Mutating a nanobody against the inhibitor I9 domain of a fungal protease

The surface covered by this nanobody consisted of one face of a helix and the exposed edge of a neighbouring strand, with hydrophobic side chains between them and charged ones around the rim. It belonged to the inhibitor I9 domain of subtilisin-like protease 10 from Arthroderma otae.

Target sequence: SYIVVLKNDISSDDFKSHVAWATGVHNANVAKRDVPLAGMQRTFEMDIFKGYSGAFDRATLDDLLKNEQVDYIEPDRM

Starting nanobody: QVQLVESGGGLVQAGGSLRLSCAVSGRIPSRSTLGWFRQAPGKEREFVATISTIDGSTLYADSVKGRFTISRDTAKNMVFLQMNSLKIEDTALYYCAVLLLYDPDLLRNADAYDYWGQGTQVTVSS

Predicted complex (target, then binder):
Amino acid sequence: SYIVVLKNDISSDDFKSHVAWATGVHNANVAKRDVPLAGMQRTFEMDIFKGYSGAFDRATLDDLLKNEQVDYIEPDRM
Amino acid sequence: QVQLVESGGGLVQAGGSLRLSCAVSGRIPSRSTLGWFRQAPGKEREFVATISTIDGSTLYADSVKGRFTISRDTAKNMVFLQMNSLKIEDTALYYCAVLLLYDPDLLRNADAYDYWGQGTQVTVSS
């Protein structure tokens, strides 16, 4: 799993639009490969932190990283 | 779109020094990694060095430790590779590359890097 961290200055409306877009990117990518990854799992919208976690394939991670609203992506290591 | 342009390659005698430069243009995520790789004819692309955009921490291939230094000029968006005590086996096409995904397990893996320059040739003669 990965944590996607968005730029902190993103508005609540833009955050919600980004999450919907990211869900769509995941669904399109896994549909092409028939890979059983769950995608979006949790969202975090706090004053000092906006982001989400999920099980994304590398094609989806690459697409998310190209979006200027994304600050960085890191592994969700336990 | 990120673009990478290497320069500074050339012909140098064994034991000599050379400094490679890489101009980086475009937006990269705040926790990206910048790296140098090299490829000799008939061989696979080989990891040389990386530098973190977060804290400037570096990683080197064992074959170049103590001889090569990677550095970055953040204001100019430049990455450098200072190569000292050059050996004939350092002869290769040297590539600058960007890993957008922050994952320490991928730093040495050329297949994980997202953007690549065209390369600059380094030839070390005896």

Numbering ran sequentially along each chain, without an antibody numbering scheme. The target's helix supplied R58, D62 and L65, and its strand ran from D71 to P75. The binder reached them through two loops, CDR1 (residues around 27 to 31) and CDR3 (around 100 to 114). All structures and binding effects here came from computation, with nothing measured. A script chose the mutations, and each mutant was compared with the parent sequence, meaning the best design up to that point.

1. The first mutant combined G to D at position 56, Y to F at 102, A to G at 112 and D to N at 114. Binder G56 had no lasting contact, Y102 paired backbones with target I73, and A112's backbone hydrogen-bonded to target R58. Binder D114 formed a salt bridge with that arginine but lay near the target's negative D62. Predicted binding was far better than that of the start, and this became the parent sequence. The backbone bonds survived, D56 stayed clear, and N114 traded the salt bridge for a hydrogen bond to target D62. Relieving repulsion plausibly helped, though no mutation was isolated.

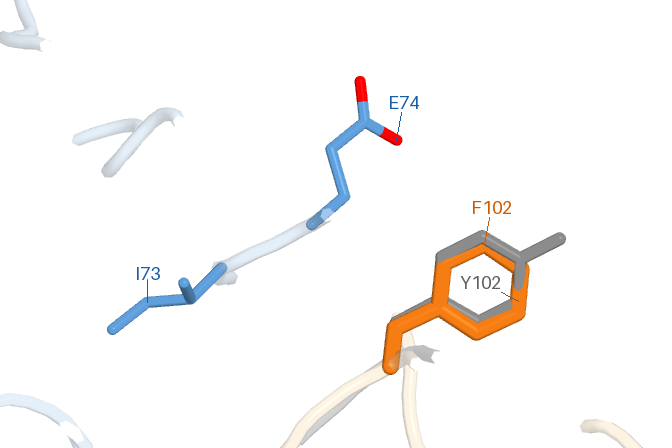
Y to F at position 102 near target I73 and E74, with the old side chain gray, the new one orange and target residues blue. Each close-up shows one of several predicted models, with close polar atoms joined by dashes; a bond that most other predictions lack is treated as absent in the text.

2. Next came L to K at position 100 and D to G at 103. Binder L100 rested against target L65, while D103 now hydrogen-bonded to target Y2 and lay against P75. Engineered into the parent sequence, the pair was predicted to loosen binding greatly. No reliable complex emerged. Lysine brought charge to a hydrophobic contact and glycine deleted a hydrogen-bonding side chain, so either could have been responsible.

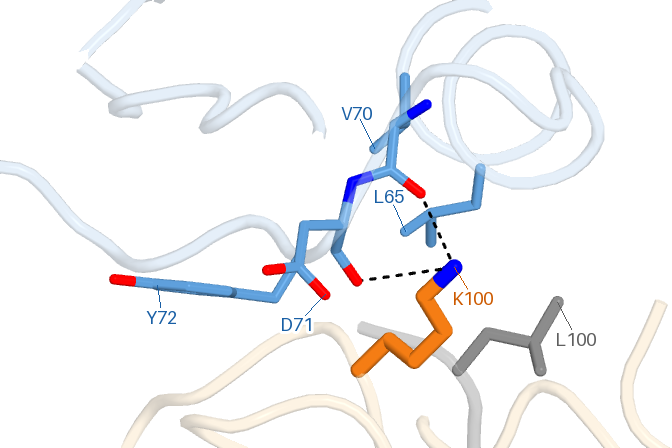
L to K at position 100, with target L65, V70, D71 and Y72.

3. This mutant carried F to D at position 102 and D to E at 111. Binder F102 paired backbones with target I73, and D111 had no regular partner. The modelled grip was far looser than before, and the binder could not be placed with confidence. The contacts offered no clear explanation, since aspartate can make the same backbone bond and position 111 had no contact to lose.

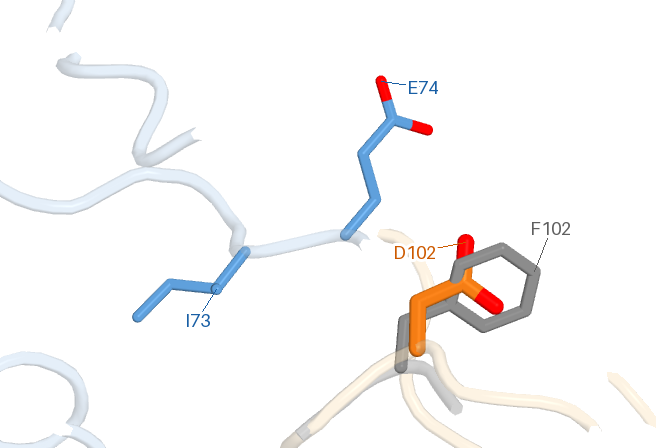
F to D at position 102, beside target I73 and E74.

4. R to L at position 27 was paired with G to Y at 112. Binder R27 hydrogen-bonded to the backbone of target L65, N67 and V70 and leaned on E68, while G112's backbone bonded to target R58. Computed binding was much weaker, with no dependable binding geometry. Leucine's side chain cannot donate hydrogen bonds, and tyrosine may have crowded a close backbone approach.

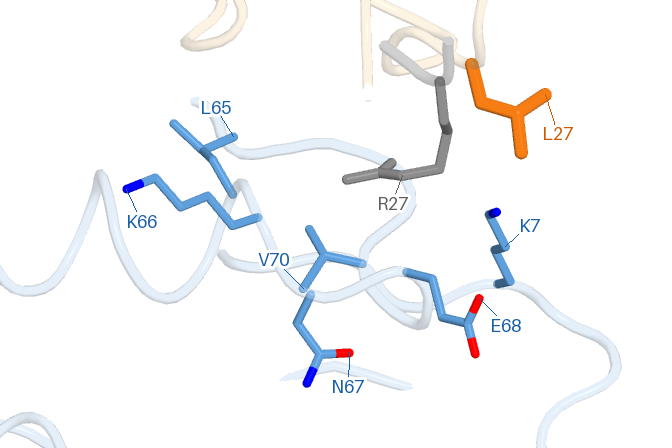
R to L at position 27, with target K7, L65, N67, E68 and V70.

5. D to F at position 103 was tried alone, replacing the aspartate that met target Y2 and P75. Scoring suggested far poorer binding, and the placement became uncertain. Although an aromatic ring can sit well against proline, this spot apparently preferred a compact hydrogen-bond acceptor facing the target's tyrosine.

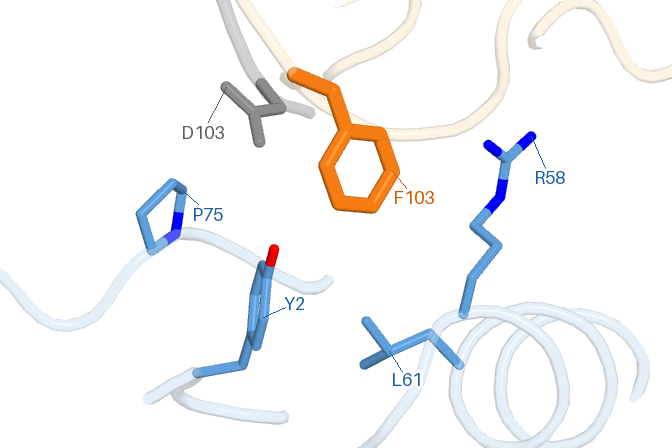
D to F at position 103, among target Y2, R58, L61 and P75.

6. R to E at position 31 reversed a charge. Binder R31 lay along target Y72, hydrogen-bonded to it and formed a salt bridge with target E74. With this mutation applied, predicted binding was sharply reduced. No convincing arrangement was found, probably because attraction to the target's glutamate had become repulsion.

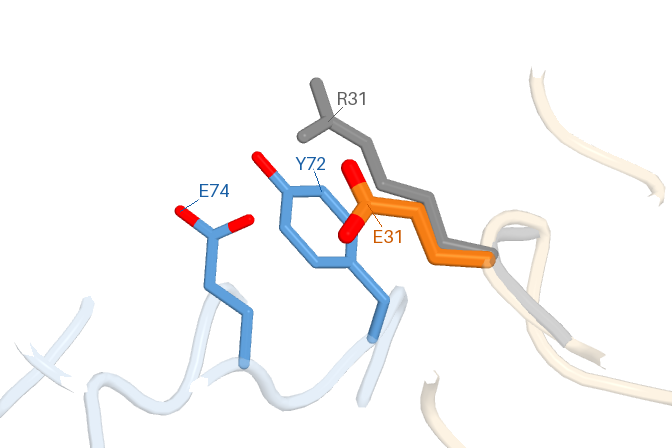
R to E at position 31, overlaid on the parent's pose near target Y72 and E74.

7. L to W at position 100 enlarged the side chain resting on target L65. Binding was computed to be far worse than that of the parent sequence. The tryptophan still met target L65 and also reached K66, so the contacts alone did not explain the loss. The rigid ring may have fitted awkwardly against the helix.

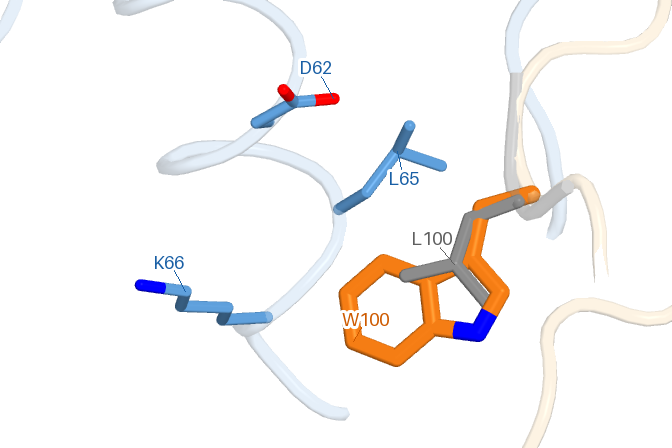
L to W at position 100, beside target D62, L65 and K66.

8. R to G at position 31 came with F to Y at 102. The old residues engaged target Y72 and E74, and the backbone of target I73, respectively. Together the mutations were predicted to loosen binding. Binder G31 made no lasting contact, Y102 only grazed target I73 and P75, and binder R27 lost its bonds to the target backbone. Tyrosine had paired with the strand in the starting design, making the missing arginine the likelier cause.

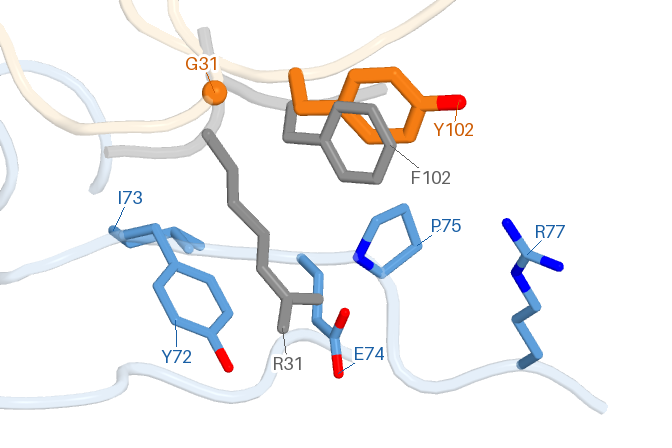
R to G at position 31 and F to Y at 102, along target Y72, I73, E74 and P75.

9. I to G at position 54, a CDR2 site with no regular target contact, accompanied F to D at 102, the backbone partner of target I73. The predicted grip was tighter than before, and both mutations entered the parent sequence. Binder D102 kept the backbone bond and lay against target E74 despite their like charges, G54 stayed clear, and binder P29 lost contact with target Y72. These contacts did not explain the gain. Since mutant 3 also carried D102, the accompanying mutation evidently mattered.

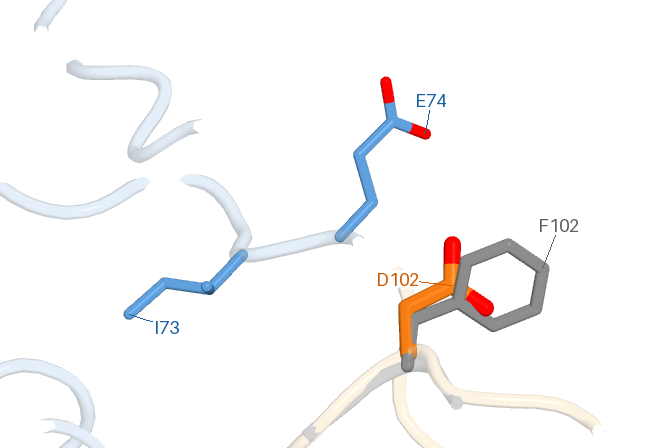
F to D at position 102, next to target I73 and E74.

10. This mutant combined S to Y at position 30, R to Q at 31, L to F at 101 and G to L at 112. Binder S30 hydrogen-bonded to target D71, R31 held target Y72 and E74, L101 nestled among target Y2, R58, L65 and I73, and G112 bonded to target R58. Modelled binding was much weaker, without a trustworthy complex. Added bulk and the lost positive charge were both plausible causes.

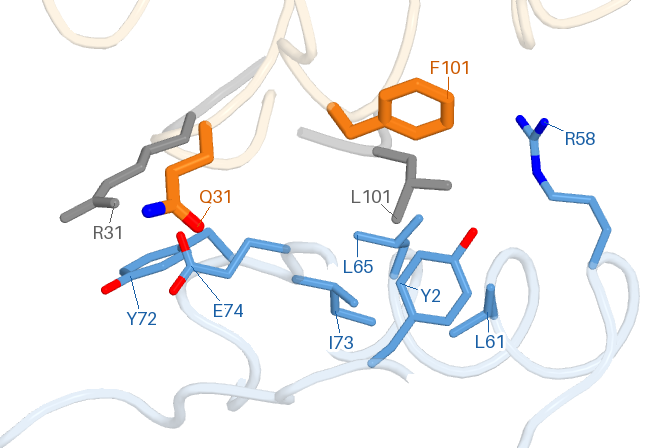
L to F at position 101 and R to Q at 31, overlaid on the parent's pose with target Y2, L65, Y72, I73 and E74.

11. L to F at position 101 was then tested by itself, in the hollow lined by target Y2, R58, L65 and I73. Scoring suggested far poorer binding, and the binder found no well-defined position. This mutation alone was enough for a large loss, probably because a flat ring did not fit a space suited to branched leucine.

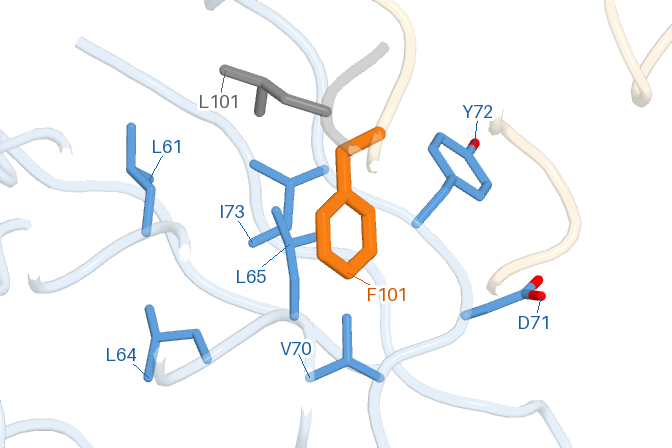
L to F at position 101, overlaid on the parent's pose among target L61, L64, L65 and I73.

12. The next mutations were R to K at position 27, R to L at 31, L to I at 100 and L to M at 106. In this parent, binder R27 touched target E68 near K7, R31 held target Y72 and E74, L100 met target L65, and L106 brushed target R58. With all four applied, computed binding was greatly reduced and the docking was unreliable. Leucine 31 could not form the salt bridge, though the milder substitutions may also have contributed.

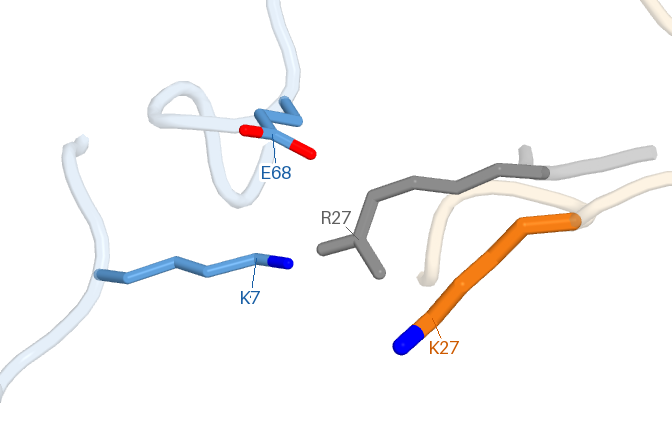
R to K at position 27, overlaid on the parent's pose near target K7 and E68.

13. S to R at position 52 changed a CDR2 residue with no persistent target contact. Predicted binding was better than that of the parent sequence, and the mutation was kept. The arginine did not engage the target either, but binder L101 gained contact with target L61. The effect was presumably indirect, perhaps through a shift in how CDR3 sat.

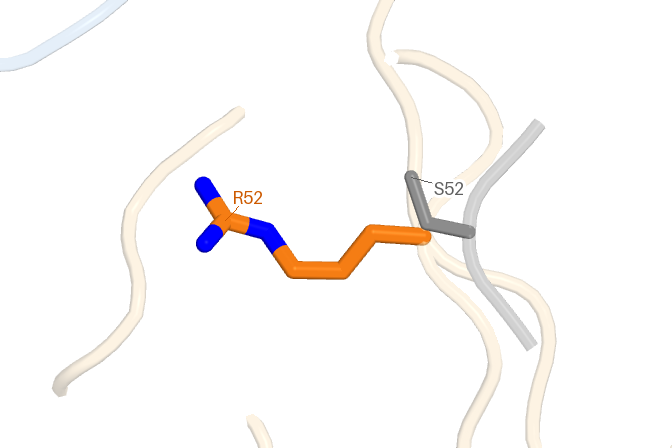
S to R at position 52, with no target residue close enough to be drawn.

14. P to E at position 104 altered a CDR3 residue that had no regular partner on the target. Engineered into the parent sequence, it was predicted to loosen binding. The glutamate only skimmed target R77, while binder P29 lost contact with target L65 and binder L101 with target L61. Proline's rigidity may have been holding the loop in shape.

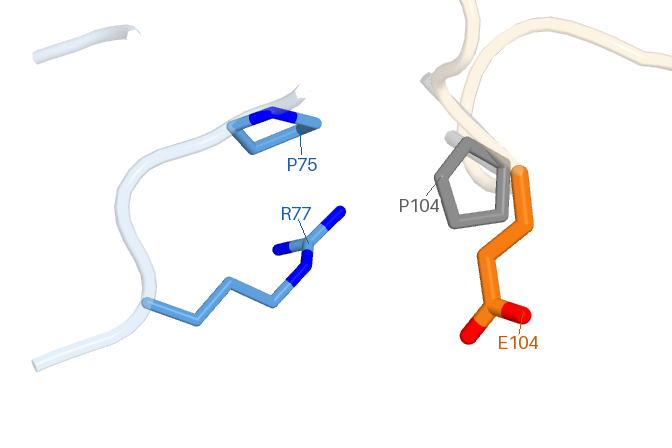
P to E at position 104, near target P75 and R77.

15. This mutant carried R to Q at position 27, P to R at 29, R to K at 31 and L to Q at 100. Binder R27 bonded to the backbone of target L65 and V70, P29 touched target L65 and Y72, R31 held target Y72 and E74, and L100 met target L65. The modelled grip was far looser than before. Binder Q27 merely grazed target E68, while R29 took over the bond to target V70 but lay near positive K7. Binder K31 kept the salt bridge without the hydrogen bond to target Y72, and Q100 put a polar group against target L65. Several imperfect replacements probably added up.

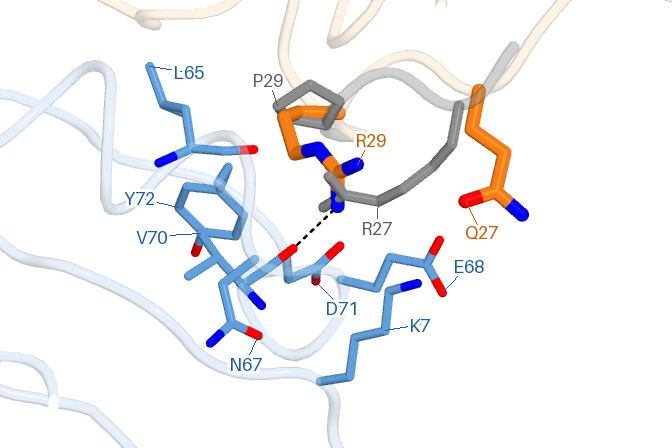
P to R at position 29 and R to Q at 27, with target K7, L65, E68, V70 and Y72.

16. D to P at position 102 was combined with N to D at 114. Binder D102 paired backbones with target I73, and N114 hydrogen-bonded to target D62. Binding was expected to be much weaker, and no credible complex was obtained. Proline lacks the backbone NH used in strand pairing, and aspartate restored a negative charge near target D62. The starting design had docked with D114, which made proline the stronger suspect.

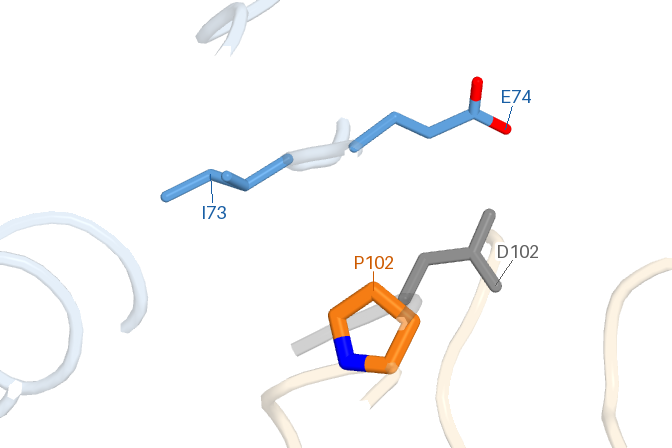
D to P at position 102, beside target I73 and E74.

17. L to F at position 101 returned in the newer parent, where the leucine touched target L61 as well as Y2, R58, L65 and I73. Scoring suggested far poorer binding, again with an uncertain placement. The hollow apparently remained a bad match for the ring.

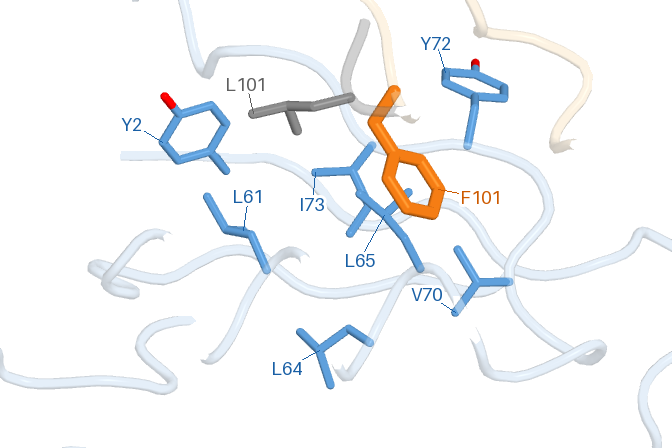
L to F at position 101, overlaid on the parent's pose among target Y2, L61, L65 and I73.

18. R to K at position 27 came with R to M at 31, D to Y at 103 and Y to E at 115. Binder R27 bonded to the target backbone, R31 held target Y72 and E74, D103 met target Y2 and P75, and Y115 brushed target K66. With these applied, predicted binding was severely reduced, leaving no reliable model of the complex. The losses at 31 and 103 echoed mutants 6 and 5, though neither could be singled out.

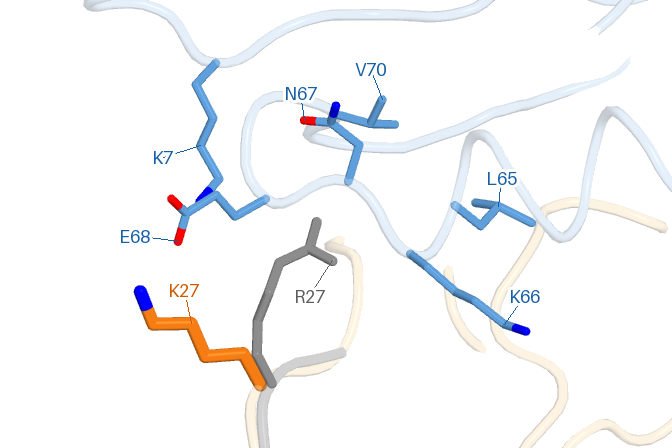
R to K at position 27, overlaid on the parent's pose with target K7, L65, E68 and V70.

19. L to Y at position 99 replaced a leucine that only lightly touched target R58. Computed binding was far worse than that of the parent sequence. Tyrosine made the same faint contact, leaving the drop unexplained, though its bulk may have disturbed the base of CDR3.

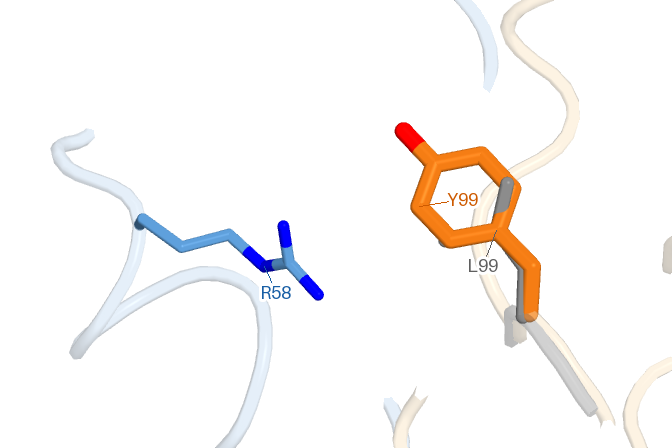
L to Y at position 99, near target R58.

The best design overall was mutant 13, with a confidently modelled interface and predicted binding far better than the start. It differed from the start at R52, G54, D56, D102, G112 and N114.

Final nanobody: QVQLVESGGGLVQAGGSLRLSCAVSGRIPSRSTLGWFRQAPGKEREFVATIRTGDDSTLYADSVKGRFTISRDTAKNMVFLQMNSLKIEDTALYYCAVLLLDDPDLLRNADGYNYWGQGTQVTVSS

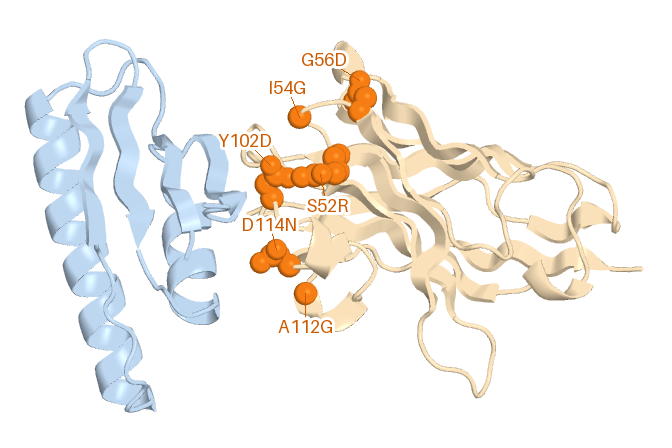
The final complex, with the target pale blue, the binder pale orange and side chains that differ from the start as orange spheres.

The predictions favored a binder that filled the hollow between the target's helix and strand with leucine at 101 and set another leucine, at 100, against target L65. Along the strand, they favored backbone pairing from binder 102 to target I73 and from binder S30 to target D71. Position 102 could make that bond as tyrosine, phenylalanine or aspartate, depending on the surrounding sequence.

Around this core, the favored designs kept arginine at 31 for target Y72 and E74, aspartate at 103 for target Y2, and proline at 104. They also had arginine at 27 for the backbone at the helix's end, a small residue at 112 by target R58 and neutral asparagine at 114 by target D62, although these three were never changed alone. Arginine at 52 helped without engaging the target.

The predictions argued against aromatic rings at binder positions 99, 100, 101 and 103, negative charge at 31, glutamate at 104 and, less certainly, proline at 102.